User: The target is a bacterial DUF2019 domain-containing protein: MTIDEIKIAYRMHATAHGKATMTGDYKAANRSHDELVALVPVMRSFGEAGTAALRELTEDADEAVVCWSATHLLASDEGKALGALEPLARKPGPIGFNAKMVIQQWKKGELPLP

The starting antibody Fv, with its heavy chain (HC) and light chain (LC) each numbered sequentially, is: VH: DVQLQESGPGLVKPSQSLSLTCSVTGYPITFFFGWNWIRQFPGNKLEWMGYISFYGDTDYNPSLKNRVSITRDTSKNQFFLKLNSVTAEDTARYYCTRISGRNAYWGQGTLVTVSA VL: DIVMTQSQKFMSTSVGDRVSITCKASQNLDKYVAWYQQKPGQSPKLLIYSASNRHTGVPDRFTGSGSGTDFTLTINNMKSEDLADYFCQQLLENRDTFGAGTKLELK

Predicted complex (target, then binder):
């Protein structure tokens, strides 16, 4: 896969996770979660190009894409990642809750990253 | 690694409530996945009872007719099953699970017998 | 509700045989089917996900095939340790439904 194909796949699965979460379709949410986790080692194999792809995704219009990409970016660029997560964490709803839990577990050193 | 373990009384009298705990280690129950209760009857039939999401939303098998509730304690990383008004037909091995597209984690299961 | 039908409750087999276990869905599932192995006293173990992908650590003698409504689990070169119950599960809709299981037995 090229880095552009990976970004497209990542955005698709993150969007699907966000939609599934909002509609209560937790089978689809759990599937999309696994697909996002599977993409992280592939993105990492591209080195800096993979990190740059995650940074770009943190500026997406879809808040689920921002939450997911910022989560996976934390280990590589904490400042950019927290800058994207903190505004989301103030919002009500499941995406804001995800962002809040990610920040809490990251600060404890307990966030399970792929 | 993610591990799930069921606990609770193994014997419950008819008309009482069955209460079980799922203790989860290795992954926060507040992180992105939904979690299930599934039971297996004598004769091996598997029945989904319901789930609780990472956000705390629940959904239940309509065949259980509002007898079932699932709750959680996020500070202990535990979620719970309550089944009201049990009969002998509720005798089963009860599992907590996290099932996703590529993975499935099952506890060891706990046998609950409903008998006078 | 999505009904998952395993028409064979029991299958007699011998070590070394090729065994095929079938599962039919009442609706199109695309590829959203899993297969499980369960031995006495144990919880179900995931063998196949997304109809055809082996879960980590599953021997390559286990293969999954099919899409839509008709799914098959095949065991090539059956071993005595493969004697177990086998279940299919749909993963499309929230209300999990499982096949009734197929038990492999020695002839």
């Amino acid at each position: 896969m090229t880095i552009d194909e990976i970004k497209i796949a990542y955005r698709m699965h993150a969007t699907a996770h966000g939609k599934a979460t909002m509609t209560g379709d937790y089978k689809a949410a759990n599937r999309s979660h696994d697909e996002l986790v599977a993409l992280v080692p592939v993105m990492r194999s591209f080195g800096e190009a993979g990190t740059a792809a995650l940074r770009e995704l943190t500026e997406d219009a879809d808040e689920a894409v921002v939450c997911w990409s910022a989560t996976h970016l934390l280990a590589s660029d904490e400042g950019k990642a927290l800058g994207a997560l903190e505004p989301l964490a103030r919002k009500p709803g499941p995406i804001g809750f995800n962002a809040k839990m990610v920040i809490q577990q990251w600060k404890k050193g307990e966030l399970p990253l792929p | 690694d993610v591990q799930l373990q069921e606990s609770g009384p193994g014997l419950v009298k008819p008309s009482q409530s069955l209460s079980l705990t799922c203790s989860v280690t290795g992954y926060p129950i507040t992180f992105f996945f939904g979690w299930n209760w599934i039971r297996q009857f004598p004769g091996n039939k598997l029945e989904w009872m319901g789930y609780i999401s990472f956000y705390g939303d629940t959904d239940y098998n309509p065949s259980l007719k509002n007898r079932v509730s699932i709750t959680r304690d996020t500070s202990k990383n535990q979620f719970f099953l309550k089944l009201n008004s049990v009969t002998a037909e509720d005798t089963a091995r009860y599992y907590c699970t996290r099932i996703s597209g590529r993975n499935a984690y099952w506890g060891q299961g706990t046998l609950v017998t409903v008998s006078a | 509700d999505i009904v998952m039908t395993q028409s064979q409750k029991f299958m007699s087999t011998s070590v070394g045989d090729r065994v095929s276990i079938t599962c039919k869905a009442s609706q199109n599932l695309d590829k959203y089917v899993a297969w499980y192995q369960q031995k006495p006293g144990q919880s179900p173990k995931l063998l196949i996900y997304s109809a055809s992908n082996r879960h980590t650590g599953v021997p390559d003698r286990f293969t999954g095939s099919g899409s839509g409504t008709d799914f098959t689990l095949t065991i090539n070169n059956m071993k005595s340790e493969d004697l177990a119950d086998y279940f299919c599960q749909q993963l499309l809709e929230n209300r999990d439904t499982f096949g009734a299981g197929t038990k492999l037995e020695l002839k």

Expert: All structures and outcomes here are computed predictions, not measurements of binding.

User: What does HC N103→K do?

Expert: HC N103, in CDR-H3, only grazes target D34. The mutation is disfavored by the calculation. Lysine also just brushes D34, forming no salt bridge despite its charge, and the contacts do not explain the decline.

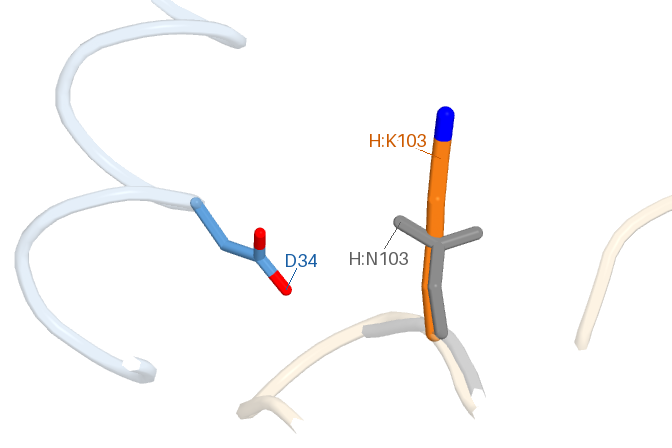
HC N103→K beside target D34, with the old side chain gray, the new one orange and target residues blue. Dashes in these pictures mark polar contacts in a single prediction; the text follows the consensus of the predictions, so the two can differ.

User: What about HC F33→Y + HC S53→V + HC R102→Y?

Expert: HC F33 rests against target N30 and H33, while HC S53 has no lasting contact. HC R102 grips target D34 and forms a salt bridge with E35. The variant comes out far behind, with no reliable placement on the target. Losing the charge pair may matter, but the mutations cannot be judged separately.

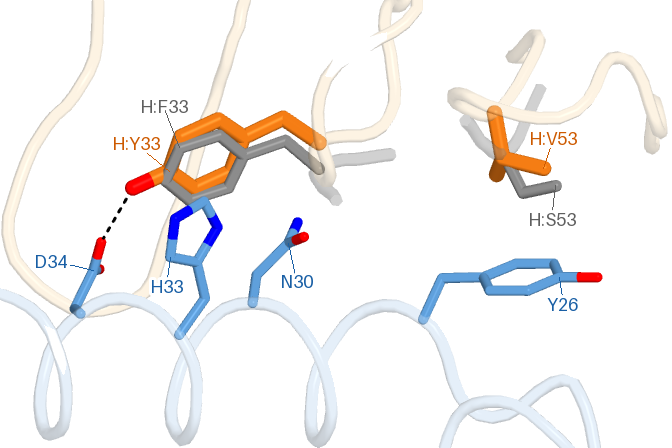
HC F33→Y + HC S53→V with target Y26, N30, H33 and D34.

User: And HC Y27→R + HC F31→L + LC D96→S?

Expert: HC Y27 hydrogen-bonds to target H33 and lies against P112. HC F31 covers target M101, V102, L111 and P112, and LC D96 pairs with target K27. The calculation strongly disfavors this set and finds no convincing complex. Removing aromatic packing and a salt bridge together plausibly costs too much.

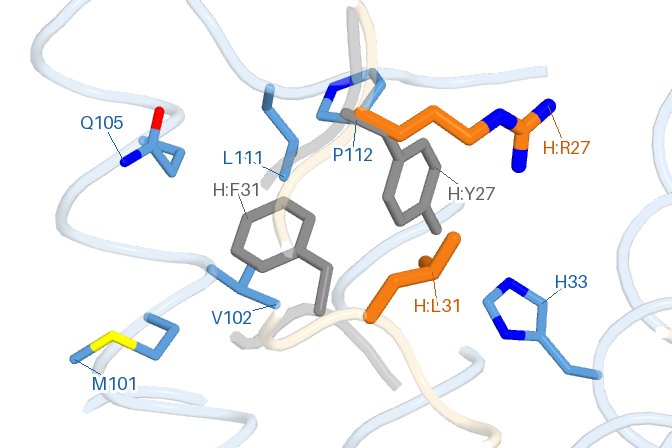
HC Y27→R + HC F31→L laid onto the earlier pose, with target H33, M101, V102, L111 and P112.

User: How does HC S100→D + HC R102→P + LC L91→V fare?

Expert: HC S100 touches target N30 and hydrogen-bonds to D34, beside HC R102's hold on D34 and E35. LC L91 meets target K27 and makes a backbone hydrogen bond to R31. This variant falls far behind, and its pose is uncertain. Adding an acid and removing a base near acidic target residues may be responsible, as may proline's rigidity.

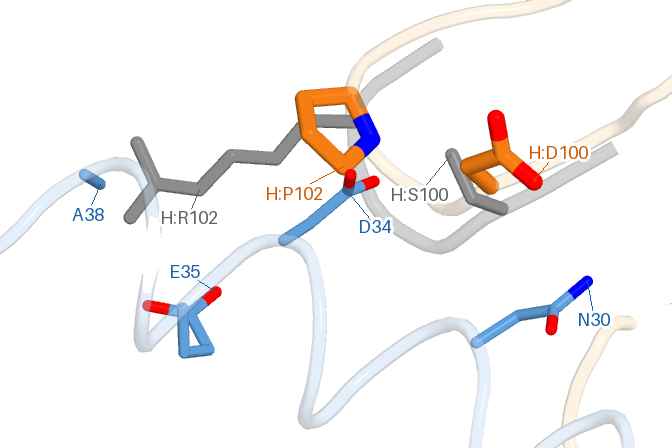
HC S100→D + HC R102→P laid onto the earlier pose, with target N30, D34, E35 and A38.

User: What happens with HC Y55→F + HC D57→N + LC Y32→L?

Expert: HC Y55, in CDR-H2, sits against target G93, P94 and F97. HC D57 has no steady partner, and LC Y32 leans on target R31. The combination is heavily disfavored and yields no dependable pose. Either tyrosine could be important, but the cause is unresolved.

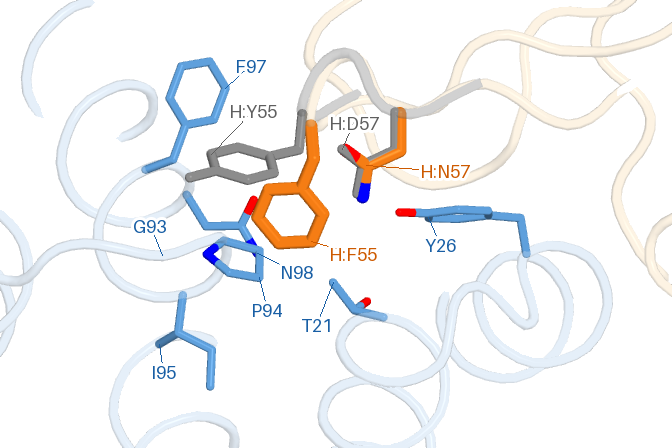
HC Y55→F + HC D57→N laid onto the earlier pose, with target T21, G93, P94 and F97.

User: Take HC F32→M + HC S53→D + HC S100→N.

Expert: HC F32 nestles among target H33, W68, N98 and V102. HC S53 makes no consistent contact, and HC S100 meets target N30 and D34. The prediction puts this far behind, without settling on a binding mode. Flexible methionine may replace the flat ring poorly, though the other mutations could contribute.

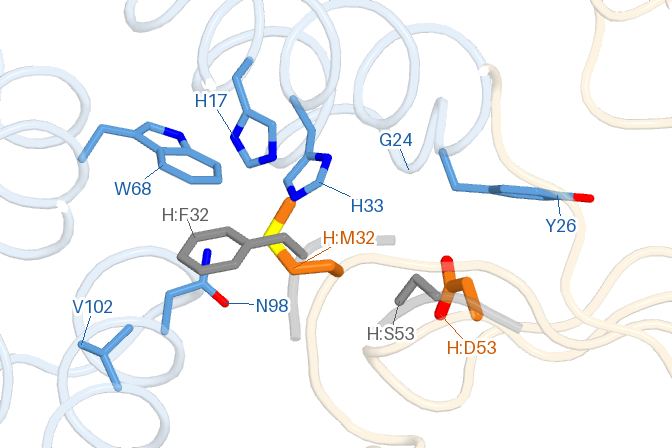
HC F32→M + HC S53→D with target H17, Y26, H33, W68, N98 and V102.

User: What of HC F31→T + HC F33→S + LC E93→Y?

Expert: HC F31 covers the hydrophobic patch around target M101, HC F33 contacts target N30 and H33, and LC E93 makes a backbone hydrogen bond to target K27. These mutations are strongly disfavored, leaving the complex poorly defined. Threonine probably covers that patch less well, but no mutation is isolated.

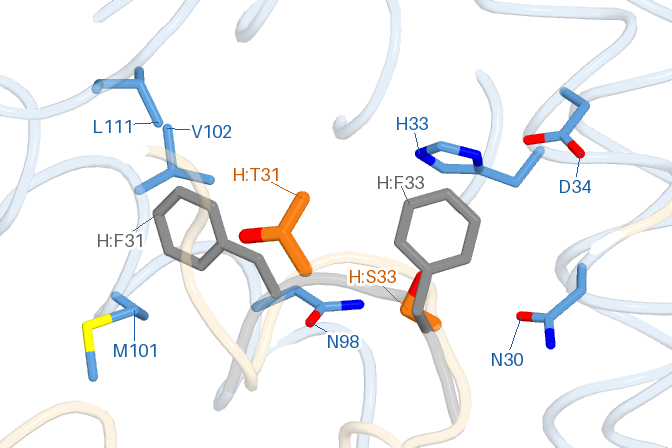
HC F31→T + HC F33→S with target N30, H33, M101, V102 and L111.

User: And LC L92→W alone?

Expert: LC L92, in CDR-L3, lightly brushes target D25, K27 and R31. Tryptophan comes out far behind, with no trustworthy pose. Its bulk may crowd the interface or distort a loop whose neighboring residues hold target K27.

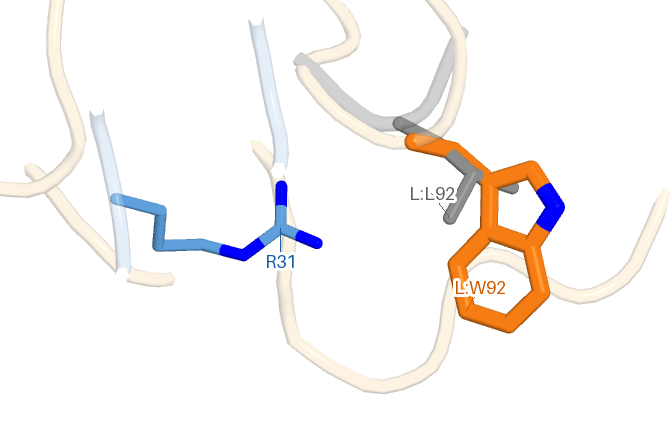
LC L92→W beside target R31.

User: How about HC Y27→D?

Expert: The tyrosine, in CDR-H1, bonds to target H33 and packs against P112. The calculation disfavors the swap. Aspartate loses the hydrogen bond and scarcely reaches P112, suggesting that tyrosine's reach and ring both help.

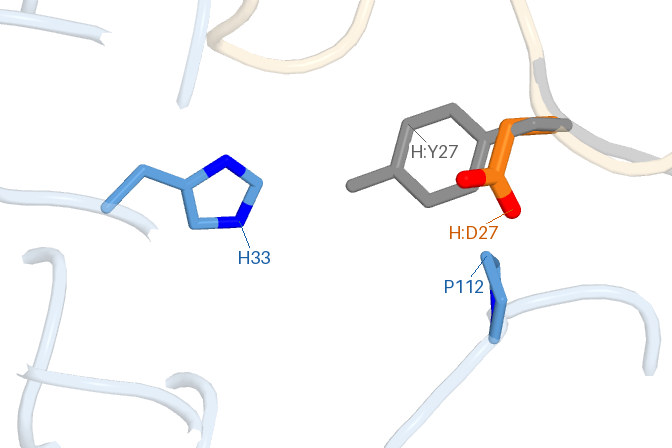
HC Y27→D with target H33 and P112.

User: What does HC F33→T give?

Expert: HC F33 lies against the target helix at N30 and H33. Threonine comes out far ahead and enters the working design. It keeps both contacts, and HC N103 gains a backbone hydrogen bond to target D34. A compact side chain may let the loops settle better against this polar helix.

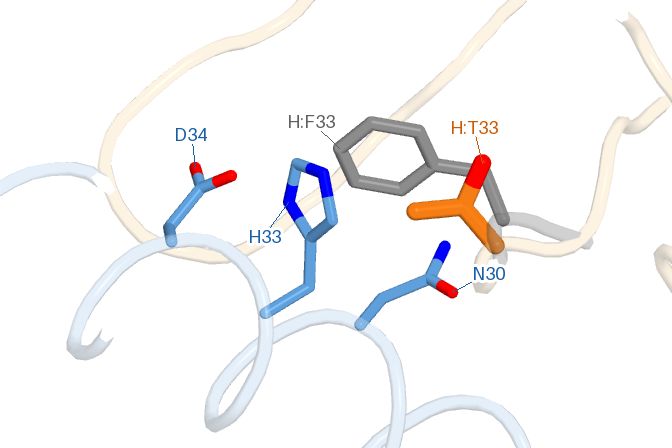
HC F33→T with target N30, H33 and D34.

User: On that background, what about HC G101→Q?

Expert: In the working design, HC G101 only skims target R31 and D34. Glutamine is strongly disfavored, even though it packs against R31 and makes a backbone hydrogen bond to D34. The contacts do not explain this; perhaps CDR-H3 needs glycine's backbone freedom.

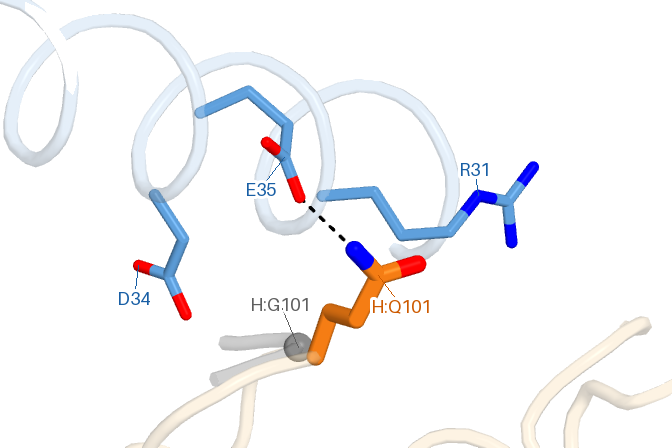
HC G101→Q with target R31, D34 and E35.

User: And HC F32→L + HC Y51→V + HC G101→S?

Expert: HC F32 now packs among target H17, C67, W68, N98 and V102, with a backbone hydrogen bond to H17. HC Y51 bonds to the target G24 backbone and touches Y26, while HC G101 makes only glancing contact. The variant lands far behind the working design.

Leucine touches target H33, W68 and N98 but loses H17, C67 and V102. Valine keeps target Y26 without the G24 bond, and serine meets target R31. HC T33 also loses target N30, and HC N103 its bond to target D34. Poorer pocket filling is one plausible cause among several.

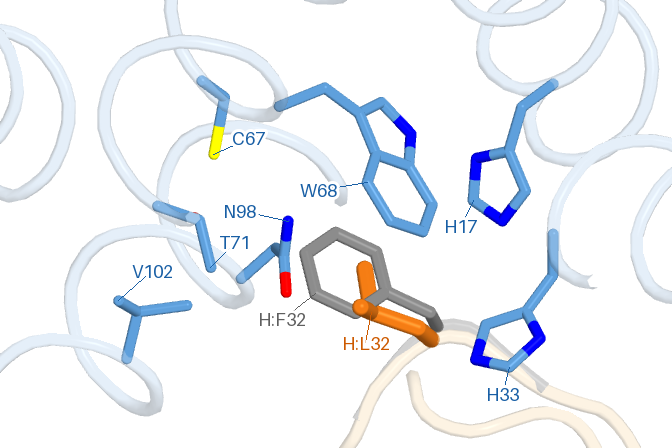
HC F32→L with target H17, H33, C67, W68, N98 and V102.

User: What happens with HC T33→H?

Expert: The threonine rests on target N30 and H33. Histidine is disfavored by the calculation. It keeps those contacts and adds a hydrogen bond to N30, but HC Y27 leaves target P112, and LC Q90 and LC E93 lose backbone bonds to target K27. A ring here may nudge the antibody out of its best seating.

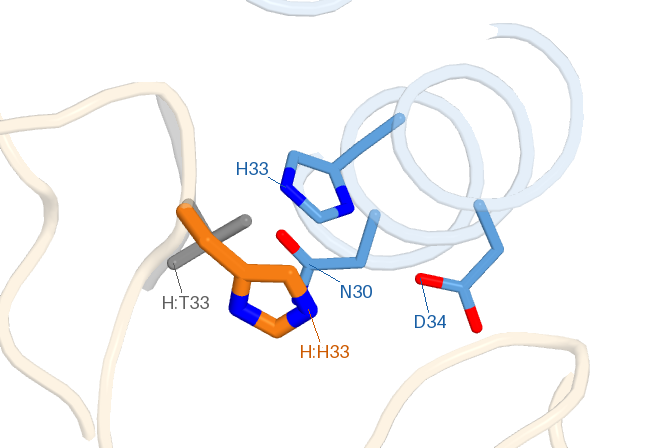
HC T33→H with target N30, H33 and D34.

User: How does HC G34→Y + LC L91→D + LC L92→N fare?

Expert: HC G34 offers just a backbone hydrogen bond to target N30. LC L91 contacts target K27 and R31, and LC L92 grazes target D25, K27 and R31. This set comes out ahead, and all three mutations join the working design.

Tyrosine keeps the N30 bond and packs against target T21, G24, Y26 and A29. Aspartate retains the backbone bond to target R31, while asparagine just brushes target K27. Framework residue HC W48 gains packing and a hydrogen bond with target Y26, and HC Y51 now packs on target G24. HC T33 loses target N30, and LC N94 its bond to the target K27 backbone. Filling the space beside glycine probably helps, but the credit belongs to the set.

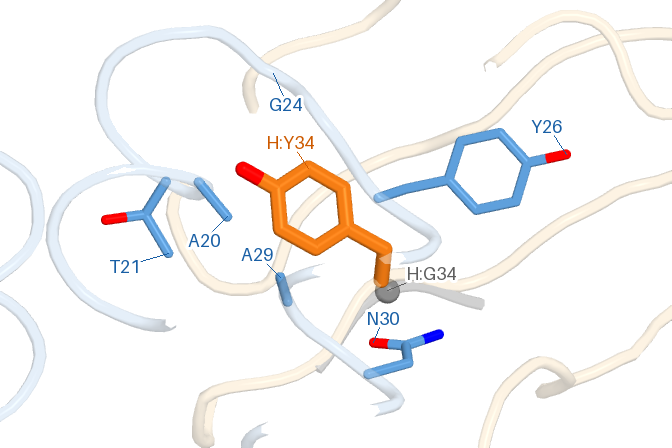
HC G34→Y with target A20, T21, G24, Y26, A29 and N30.

User: What about HC S100→E?

Expert: HC S100 now lies against target K27. Glutamate comes out behind in the prediction. It touches target Y26 and forms a salt bridge with K27, as does LC D91, but LC Q90 loses a hydrogen bond to that lysine. Crowding acids around a lysine already paired with LC D96 may cost more than it returns.

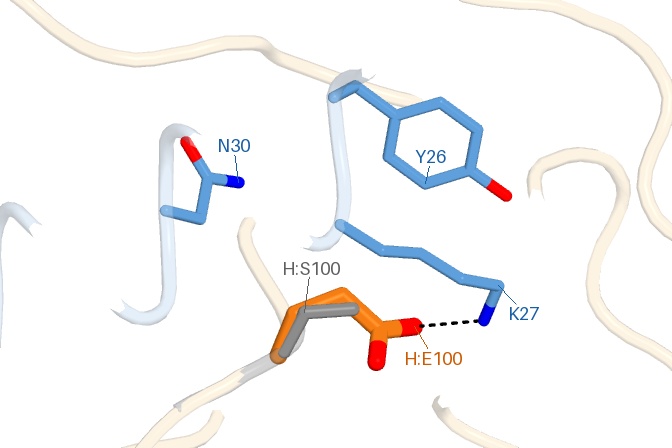
HC S100→E with target Y26, K27 and N30.

User: And HC Y34→L + HC G101→A + HC N103→H?

Expert: HC Y34 spans target T21, G24, Y26 and A29 and bonds to N30. HC G101 skims target R31 and D34, and HC N103 has its backbone bond to D34. The calculation strongly disfavors the variant.

The pose shifts: leucine keeps only target Y26, alanine meets target R31 and bonds to D34, and histidine hardly reaches D34. HC Y27, F31 and F32 lose contacts with target H33, M101 and H17, respectively. Losing either the tyrosine ring or the glycine could underlie this.

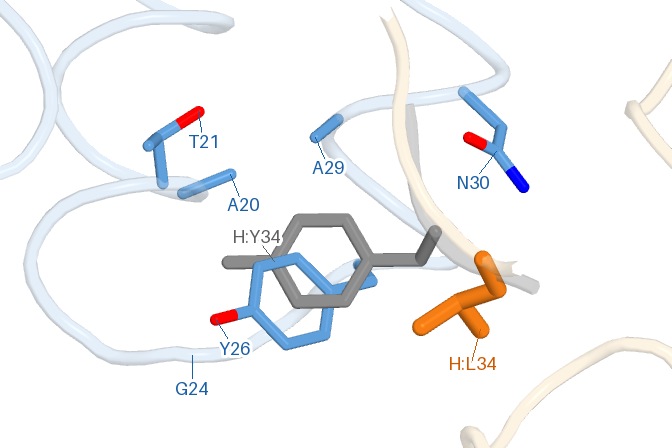
HC Y34→L with target A20, T21, G24, Y26, A29 and N30.

User: Which design is best overall?

Expert: The one carrying HC F33→T + HC G34→Y + LC L91→D + LC L92→N, which comes out far ahead of the start with a confidently predicted interface: VH: DVQLQESGPGLVKPSQSLSLTCSVTGYPITFFTYWNWIRQFPGNKLEWMGYISFYGDTDYNPSLKNRVSITRDTSKNQFFLKLNSVTAEDTARYYCTRISGRNAYWGQGTLVTVSA VL: DIVMTQSQKFMSTSVGDRVSITCKASQNLDKYVAWYQQKPGQSPKLLIYSASNRHTGVPDRFTGSGSGTDFTLTINNMKSEDLADYFCQQDNENRDTFGAGTKLELK

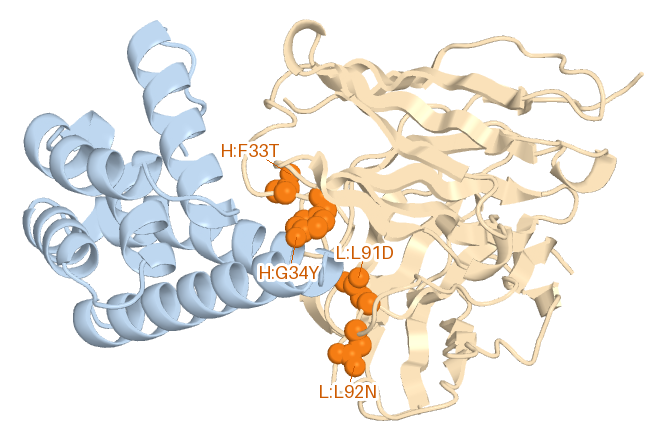
The final complex, with the target pale blue, the binder pale orange and side chains that differ from the start as orange spheres.

User: What does this target want from a binder?

Expert: The predictions favor an aromatic CDR-H1 with a compact threonine at HC 33. HC Y27 reaches target H33 and P112, HC F31 covers the patch around target M101 and L111, and HC F32 fills the pocket by target H17 and W68. HC Y34, W48 and Y51 surround target Y26, while HC F54 and Y55 cover target P94 and F97. Many of these roles rest on modelled contacts or grouped mutations rather than isolated changes.

The favored design also matches charges: HC R98 and R102 pair with target D34 and E35, and LC D96 with target K27, amid backbone hydrogen bonds from CDR-H3 and CDR-L3.

The predictions favor keeping serine at HC 100, glycine at HC 101 and asparagine at HC 103. They argue against a ring at HC 33, aspartate at HC 27 and tryptophan at LC 92. An added hydrogen bond or salt bridge is not enough if the surrounding fit suffers.